# Shaping a minibinder against a bacterial HD domain protein

A helical surface that mixes greasy side chains with charged ones poses an awkward chemical problem: a binder has to cover the hydrocarbon without stranding the charges. This site, on a bacterial HD domain-containing protein, offers leucine, isoleucine and valine alongside lysine and arginine. All structures and binding outcomes here were predicted by computer, and none was measured.

The target: MSGLMKGVLYMDINTQVSESTCNLALLIKAKRIAYKAHEGQTDMSGMPYIEHPLVVSYRCGSIDSKIVGMLHDVIEDTDVSYDDLRAEGFPEHIIEAVRCVTKEDGWDEESYFTRIKANPIAREVKINDLMHNLDEYRVVTPTRHLIEKRVKYRRELAFLQGYSDTL

The starting binder, 67 residues with three helices: GASSSSSAEAERMVRMLMAIIKRLKRLGHVDDREYDELKELIEKARNMKDPEERLEVLKKMRRDLVQ

This is the structural model for those sequences.
């Protein structure tokens, strides 16, 4: 009784302010890292690439998923390493979620999406990643490859959202 | 005395924190919701009753946001 009541009732102003500020500071740090890491990169429309992780992060519903959303392409697309993220002070559960959404050498599609679905932070980030990619493709004149990519992304999205048991 | 100096230091820290979050917003490092949340956190810290604890929390906020 007292332990549970203590857990619920012990959030004083000092703790609330300190924890919330720390979480927002980690998100701000993630944004600074992503801005620097993606500097000079563009999407297929010629826009600054940083706009993609900003949208993904904005659409995520928790501070943890917003942080991972900002960082979700930095390992894959830049020189940033997991050890760099660790040195910046990101906790291991954030680094693990980034690893889940990162395609590594020899990756295989089914294992990749299965591990993402099993990690709540990675799952939310990848859902928003796919949704934003689908939004971008609507404004480009579709080629056969683009139409096929949209079908693939919708199938992947259905799997992550639980509307399908298979890719 | 010390109490007056501590209160003046706290108000100086609040002004510094407000300038920091405004700059973060201009740079695109915080969106409108994050900015409003940081403003609320600064105001909560500003209104703490214990002057030493208040100043300690404000200083920690600055360290977290600038590093």
């Amino acid at each position: 009784m007292s332990g549970l009541m203590k857990g619920v009732l012990y959030m004083d102003i000092n703790t609330q302010v300190s924890e919330s500020t720390c979480n927002l500071a980690l998100l701000i740090k993630a944004k600074r890292i992503a801005y620097k890491a993606h500097e000079g990169q563009t999407d297929m429309s010629g826009m600054p690439y940083i706009e993609h992780p900003l949208v993904v992060s904005y659409r995520c519903g928790s501070i943890d998923s917003k942080i991972v959303g900002m960082l979700h392409d930095v390992i894959e697309d830049t020189d940033v390493s997991y050890d760099d993220l660790r040195a910046e002070g990101f906790p291991e559960h954030i680094i693990e979620a980034v690893r889940c959404v990162t395609k590594e050498d020899g990756w295989d599609e089914e294992s990749y999406f299965t591990r993402i679905k099993a990690n709540p932070i990675a799952r939310e980030v990848k859902i928003n990643d796919l949704m934003h990619n689908l939004d971008e493709y609507r404004v480009v004149t579709p080629t056969r490859h683009l139409i096929e990519k949209r079908v693939k992304y919708r199938r992947e999205l259905a799997f992550l959202q639980g509307y399908s048991d298979t890719l | 005395g010390a109490s007056s100096s501590s209160s003046a230091e706290a108000e100086r820290m609040v002004r510094m924190l407000m300038a920091i979050i405004k700059r973060l917003k201009r740079l695109g490092h915080v969106d409108d919701r994050e900015y409003d949340e940081l403003k609320e956190l600064i105001e909560k810290a500003r209104n703490m009753k214990d002057p030493e604890e208040r100043l300690e929390v404000l200083k920690k906020m600055r360290r977290d946001l600038v590093q």

Each step mutated the best design so far, called the template, and was compared with it. Mutations always refer to the binder.

## Step 1: G28A+R33E

The binder's Gly28, in a loop, grazed target Lys31 and Tyr35, while its Arg33 sat near the like-charged target Lys66. The pair seemed binding-neutral in the prediction, and the template stayed.

Ala28 made a backbone hydrogen bond to target Tyr35, and Glu33 found no lasting partner. Adding that bond and removing a likely repulsion brought no evident net benefit.

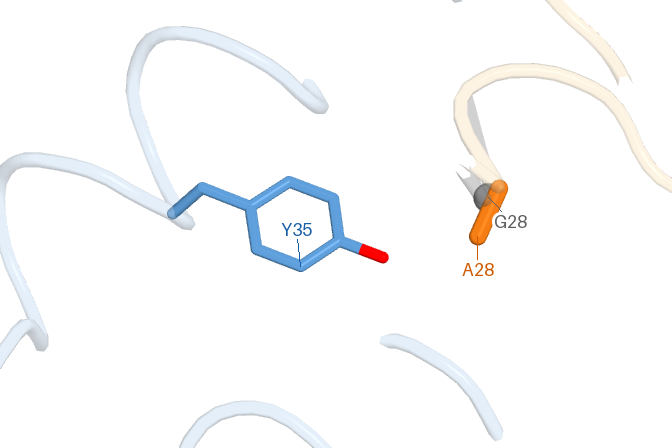
G28A beside target Tyr35, with the old side chain gray, the new one orange and target residues blue. Throughout, dashed lines are the polar contacts of just the one model drawn; a bond that most other predictions lack is treated as absent in the text.

## Step 2: R33E+E53K

Binder Arg33 lay near target Lys66, and Glu53, on helix 3, hydrogen-bonded to target Asn14. Predicted binding deteriorated versus the template.

Glu33 only brushed target Tyr58, and Lys53 only brushed Asn14. Lysine cannot accept a hydrogen bond as glutamate does, which may explain the loss, though E53K was not tested alone.

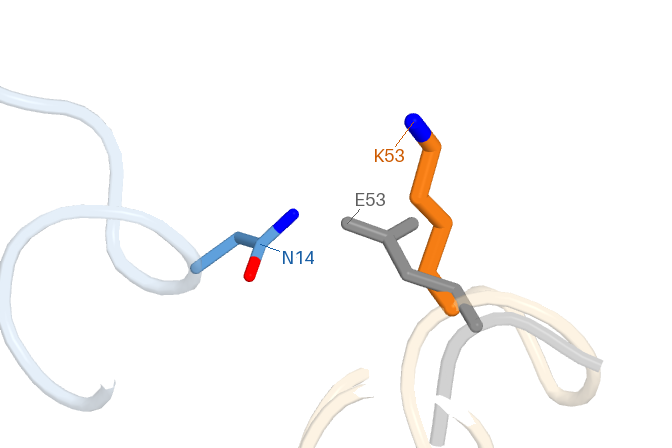
E53K beside target Asn14.

## Step 3: D31E+A45L

Both binder residues were peripheral: Asp31 skimmed target Lys31 and Tyr58, and Ala45 skimmed target Val17. The computed outcome was a large loss.

The variant could not be placed reliably on the target. Both side chains grew, so crowding is possible, but such light contacts explain little.

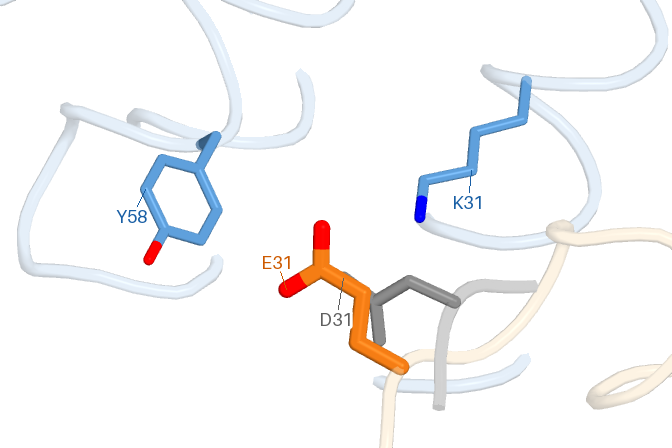
D31E with target Lys31 and Tyr58.

## Step 4: K44M+M48I

Lys44, on the binder's helix 2, rested against target Val17, and Met48, in the following loop, against target Asn14. The result was a better predicted binder, which became the template.

Met44 reached target Ile13 as well as Val17, while Ile48 drew back to a light touch on Asn14. Methionine offers lysine's flexible reach without the charge, which plausibly suits this greasy patch, although the credit belongs to the pair.

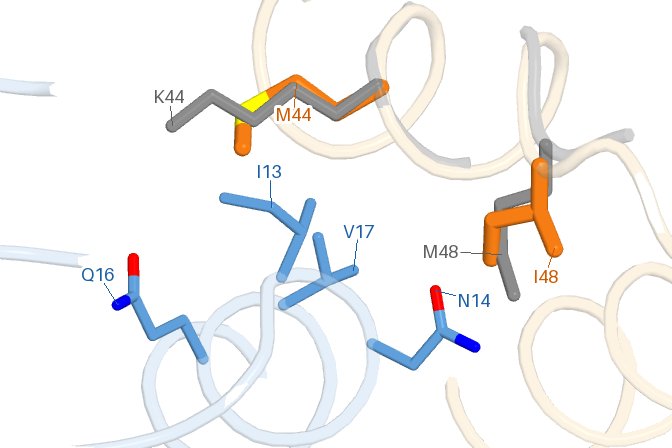
K44M+M48I with target Ile13, Asn14, Gln16 and Val17.

## Step 5: L41D+M44I

Binder Leu41 lay against target Val17 and Ser20, and Met44 covered target Ile13 and Val17. These mutations sharply lowered the expected affinity.

No dependable binding arrangement emerged. Aspartate would bring a charge against hydrocarbon, and isoleucine is shorter and stiffer than methionine, so either could have spoiled the fit.

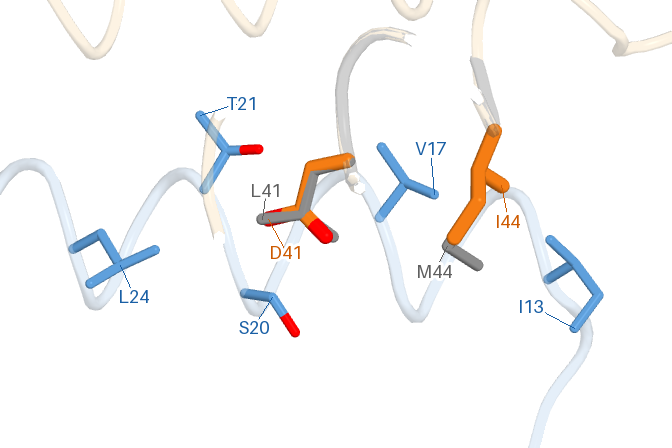
L41D+M44I laid onto the template's pose, with target Ile13, Val17, Ser20, Thr21 and Leu24.

## Step 6: D31Y

The binder's loop residue Asp31 had only glancing contact with target Lys31 and Tyr58. Tyrosine there greatly destabilized the modelled complex.

Tyr31 brushed the same residues and target Leu54, while binder His29 lost its hold on target Tyr35. The bulky ring may have disturbed the loop, and the change also removed a negative charge near a lysine.

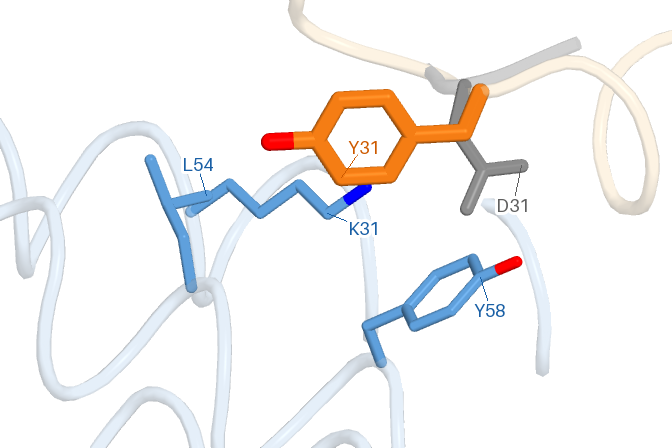
D31Y with target Lys31, Leu54 and Tyr58.

## Step 7: E34T+D64A

Glu34, on the binder's helix 2, lay across target Leu24 and Leu27 and formed a salt bridge with target Lys31. Binder Asp64 skimmed target Ser18, Thr21, Cys22 and Ala25. The pair seemed to hurt predicted binding badly.

Thr34 scarcely reached Leu24 and Lys31, and binder His29 slipped off target Tyr35. Ala64 settled against Cys22 and binder Asp31 took up a salt bridge with Lys31, but these apparently could not make up for the losses.

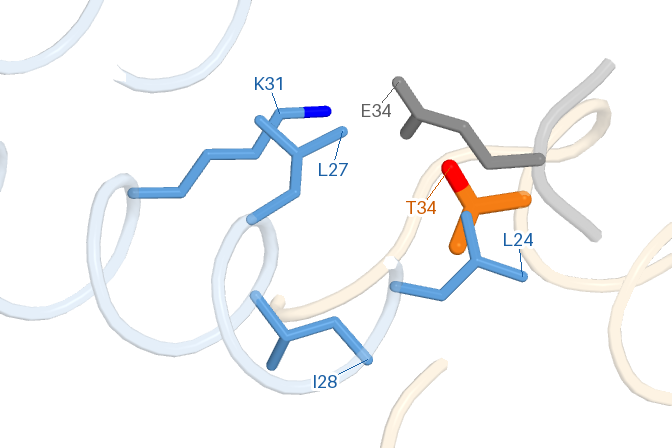
E34T with target Leu24, Leu27, Ile28 and Lys31.

## Step 8: M16E+E37Q

Met16, on the binder's helix 1, had no persistent target contact, and Glu37, on helix 2, leaned on target Leu24. Computed binding improved, and this became the template.

Glu16 remained out of contact, Gln37 touched Leu24 only lightly, and binder Gly28 gained a backbone hydrogen bond to target Tyr35. Removing a charge beside a leucine may have helped, but the contacts do not clearly explain the gain.

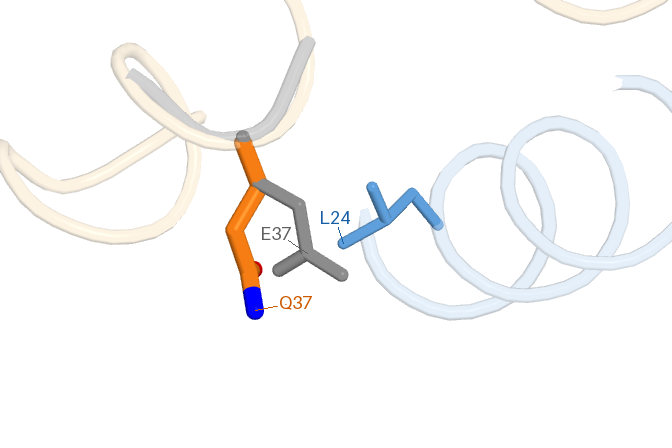
E37Q beside target Leu24.

## Step 9: E34R+L38V

Binder Glu34 paired with target Lys31 and covered target Leu24 and Leu27, while binder Leu38 also pressed on that Leu24. The predicted outcome was a heavy loss.

The variant had no trustworthy placement. Arginine would face Lys31 with a like charge, and the shorter valine might leave a gap over Leu24.

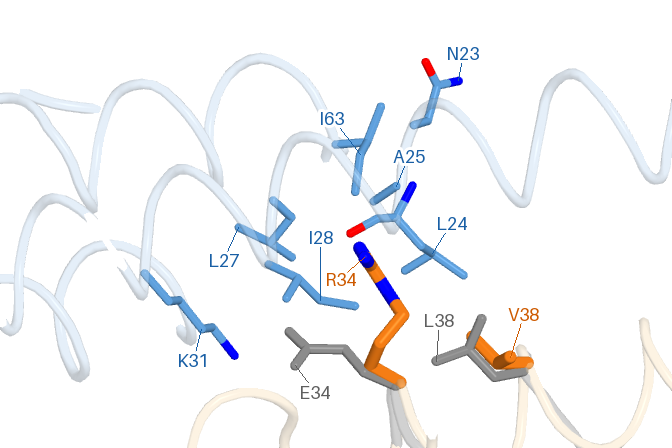
E34R+L38V laid onto the template's pose, with target Asn23, Leu24, Ala25, Leu27, Ile28, Lys31 and Ile63.

## Step 10: E34K

This time binder Glu34, with its salt bridge to target Lys31 and its contacts with target Leu24 and Leu27, changed alone. The variant was predicted to be a far worse binder.

Its position on the target was uncertain. Lysine keeps a long hydrocarbon stem but reverses the charge, which suggests that length is not enough and the negative tip matters.

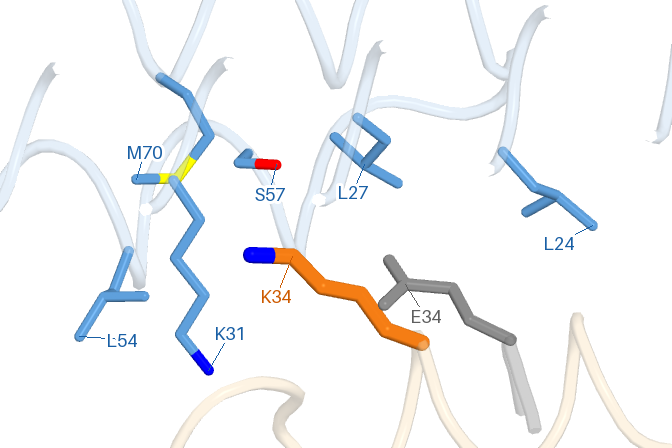
E34K with target Leu24, Leu27, Lys31, Leu54, Ser57 and Met70.

## Step 11: V30Y+L65I

The binder's loop residue Val30 nestled against target Ile28, and Leu65, on helix 3, against target Thr21 and Ala25. Modelled affinity fell steeply.

No convincing complex formed. Tyrosine may be too large for valine's place, and isoleucine branches closer to the backbone than leucine, but their effects cannot be separated.

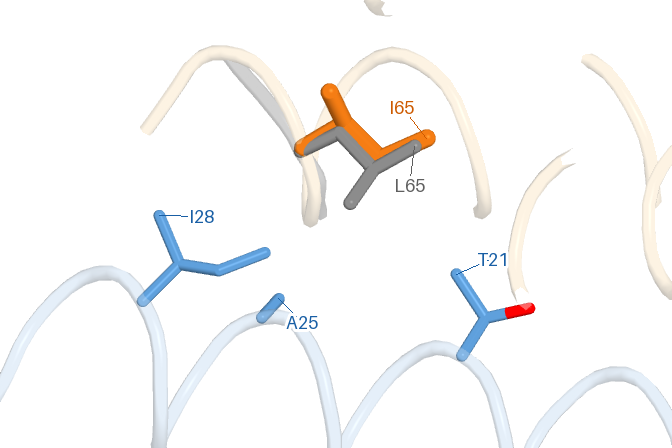
L65I with target Thr21, Ala25 and Ile28.

## Step 12: E53Y+Q67Y

Binder Glu53 hydrogen-bonded to target Asn14, and the terminal Gln67 grazed target Lys29 and Arg32. The two tyrosines strongly destabilized the predicted complex.

Tyr53 merely brushed Asn14, and Tyr67 engaged no more than glutamine had. As in step 2, a loss accompanied the missing hydrogen bond, again with another mutation present.

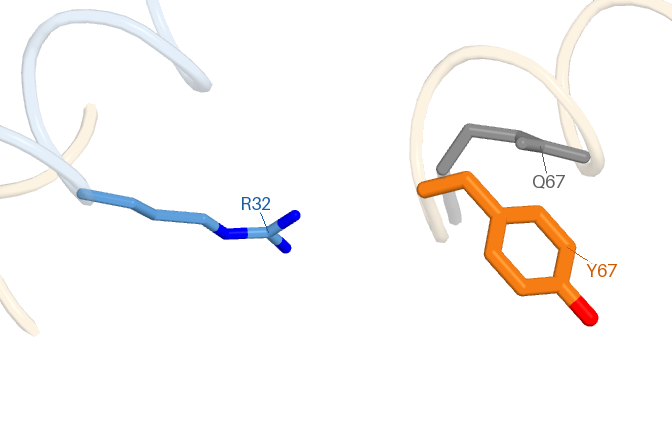
Q67Y beside target Arg32.

## Step 13: D31L+V57Y

Binder Asp31 skimmed target Lys31 and Tyr58, while Val57, on helix 3, sat against target Asn14 and Val17. The change seemed very harmful to computed binding.

The variant found no reliable position. A tyrosine ring might overfill the space between the helices, and leucine gave up the negative charge near Lys31.

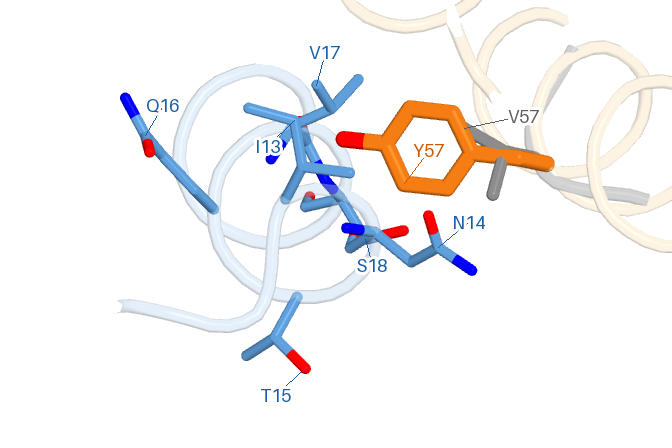
V57Y laid onto the template's pose, with target Ile13, Asn14, Thr15, Gln16, Val17 and Ser18.

## Step 14: E34P+K60Q

Binder Glu34 spanned target Leu24, Leu27 and Lys31, and Lys60, on helix 3, rested on target Ser18. Predicted binding deteriorated severely.

How this variant would dock was unclear. Proline cannot form the salt bridge and may distort helix 2, though K60Q could also have contributed.

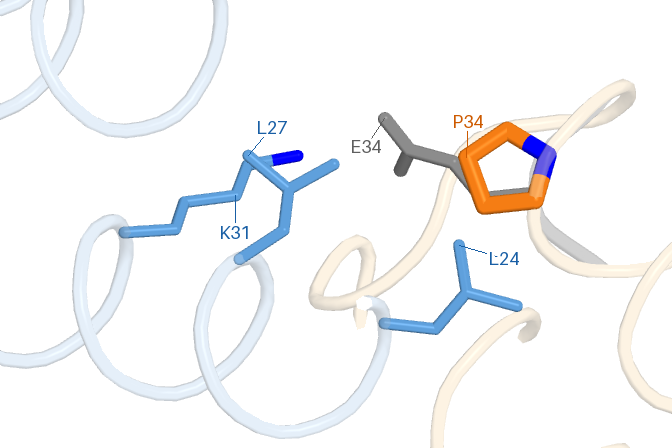
E34P with target Leu24, Leu27 and Lys31.

## Step 15: M61H

Met61, on the binder's helix 3, lay over target Val17 and Thr21. The modelled outcome was a major loss.

No dependable pose remained. A rigid, polar ring is probably a poor substitute for a flexible nonpolar chain that can mould itself around these branched residues.

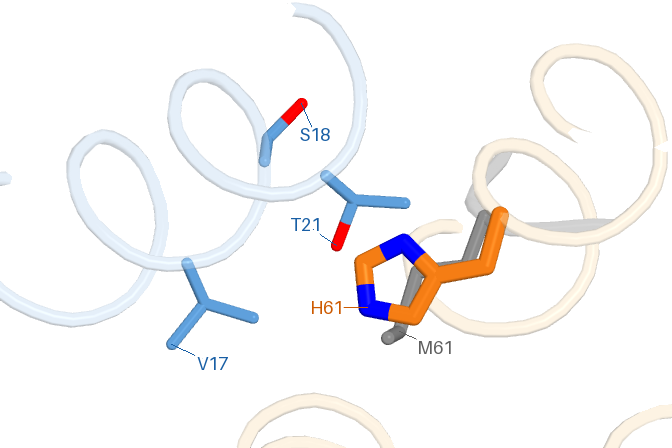
M61H with target Val17, Ser18 and Thr21.

## Step 16: H29L

The binder's loop residue His29 leaned against target Arg32 and Tyr35. Leucine gave a better predicted binder and was kept.

Leu29 retained those contacts, extended to target Ile28 and Lys31, and restored a backbone hydrogen bond to Lys31 seen in the starting design. Leucine likely suits a surface built from isoleucine, a tyrosine ring and the hydrocarbon stems of lysine and arginine.

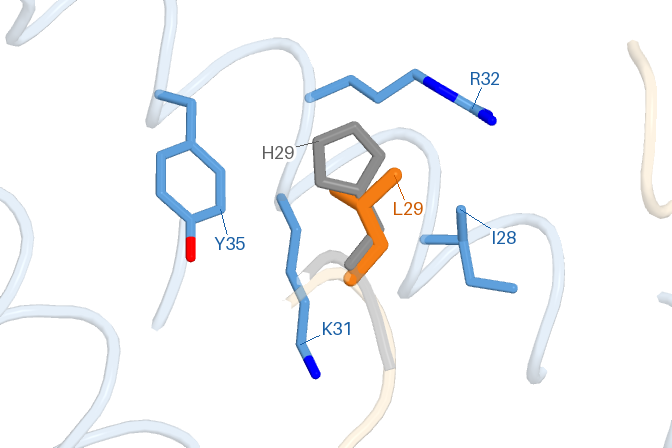
H29L with target Ile28, Lys31, Arg32 and Tyr35.

## What this target wants

The best design carried M16E+H29L+E37Q+K44M+M48I. It was predicted to bind far better than the start, with a confidently modelled interface.

Its sequence: GASSSSSAEAERMVRELMAIIKRLKRLGLVDDREYDQLKELIEMARNIKDPEERLEVLKKMRRDLVQ

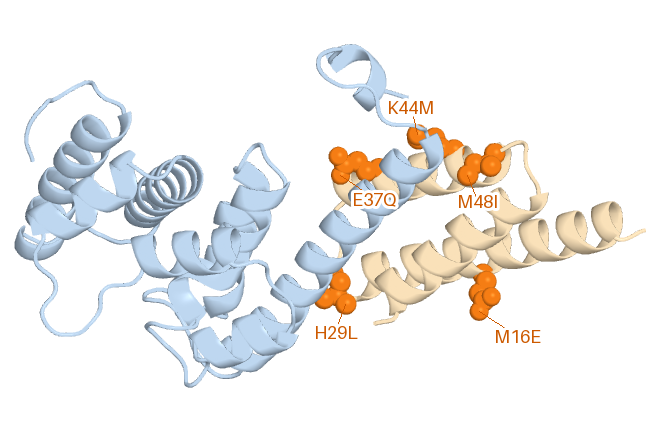
The final complex, with the target pale blue, the binder pale orange and side chains that differ from the start as orange spheres.

The predictions favor a nonpolar binder face running along the target's helix. Binder Leu41, Met44, Val57 and Met61 surround target Val17, and Leu65 meets target Thr21. Binder Leu38 covers target Leu24, while binder Leu24, Leu29 and Val30 gather around target Ile28. Single mutations support leucine over histidine at binder position 29 and methionine over histidine at 61; the other preferences are less certain.

They also favor keeping the polar anchors: binder Glu34 against target Lys31 and, more tentatively, binder Glu53 against target Asn14. The backbones of binder Gly28 and Leu29 add hydrogen bonds to target Tyr35 and Lys31, respectively.

In the binder, the predictions argue against a positive charge at 34, and against replacing Asp31 despite its light contacts. On the evidence of paired mutations only, they also discourage a charge at 41 and bulky rings at 30 or 57.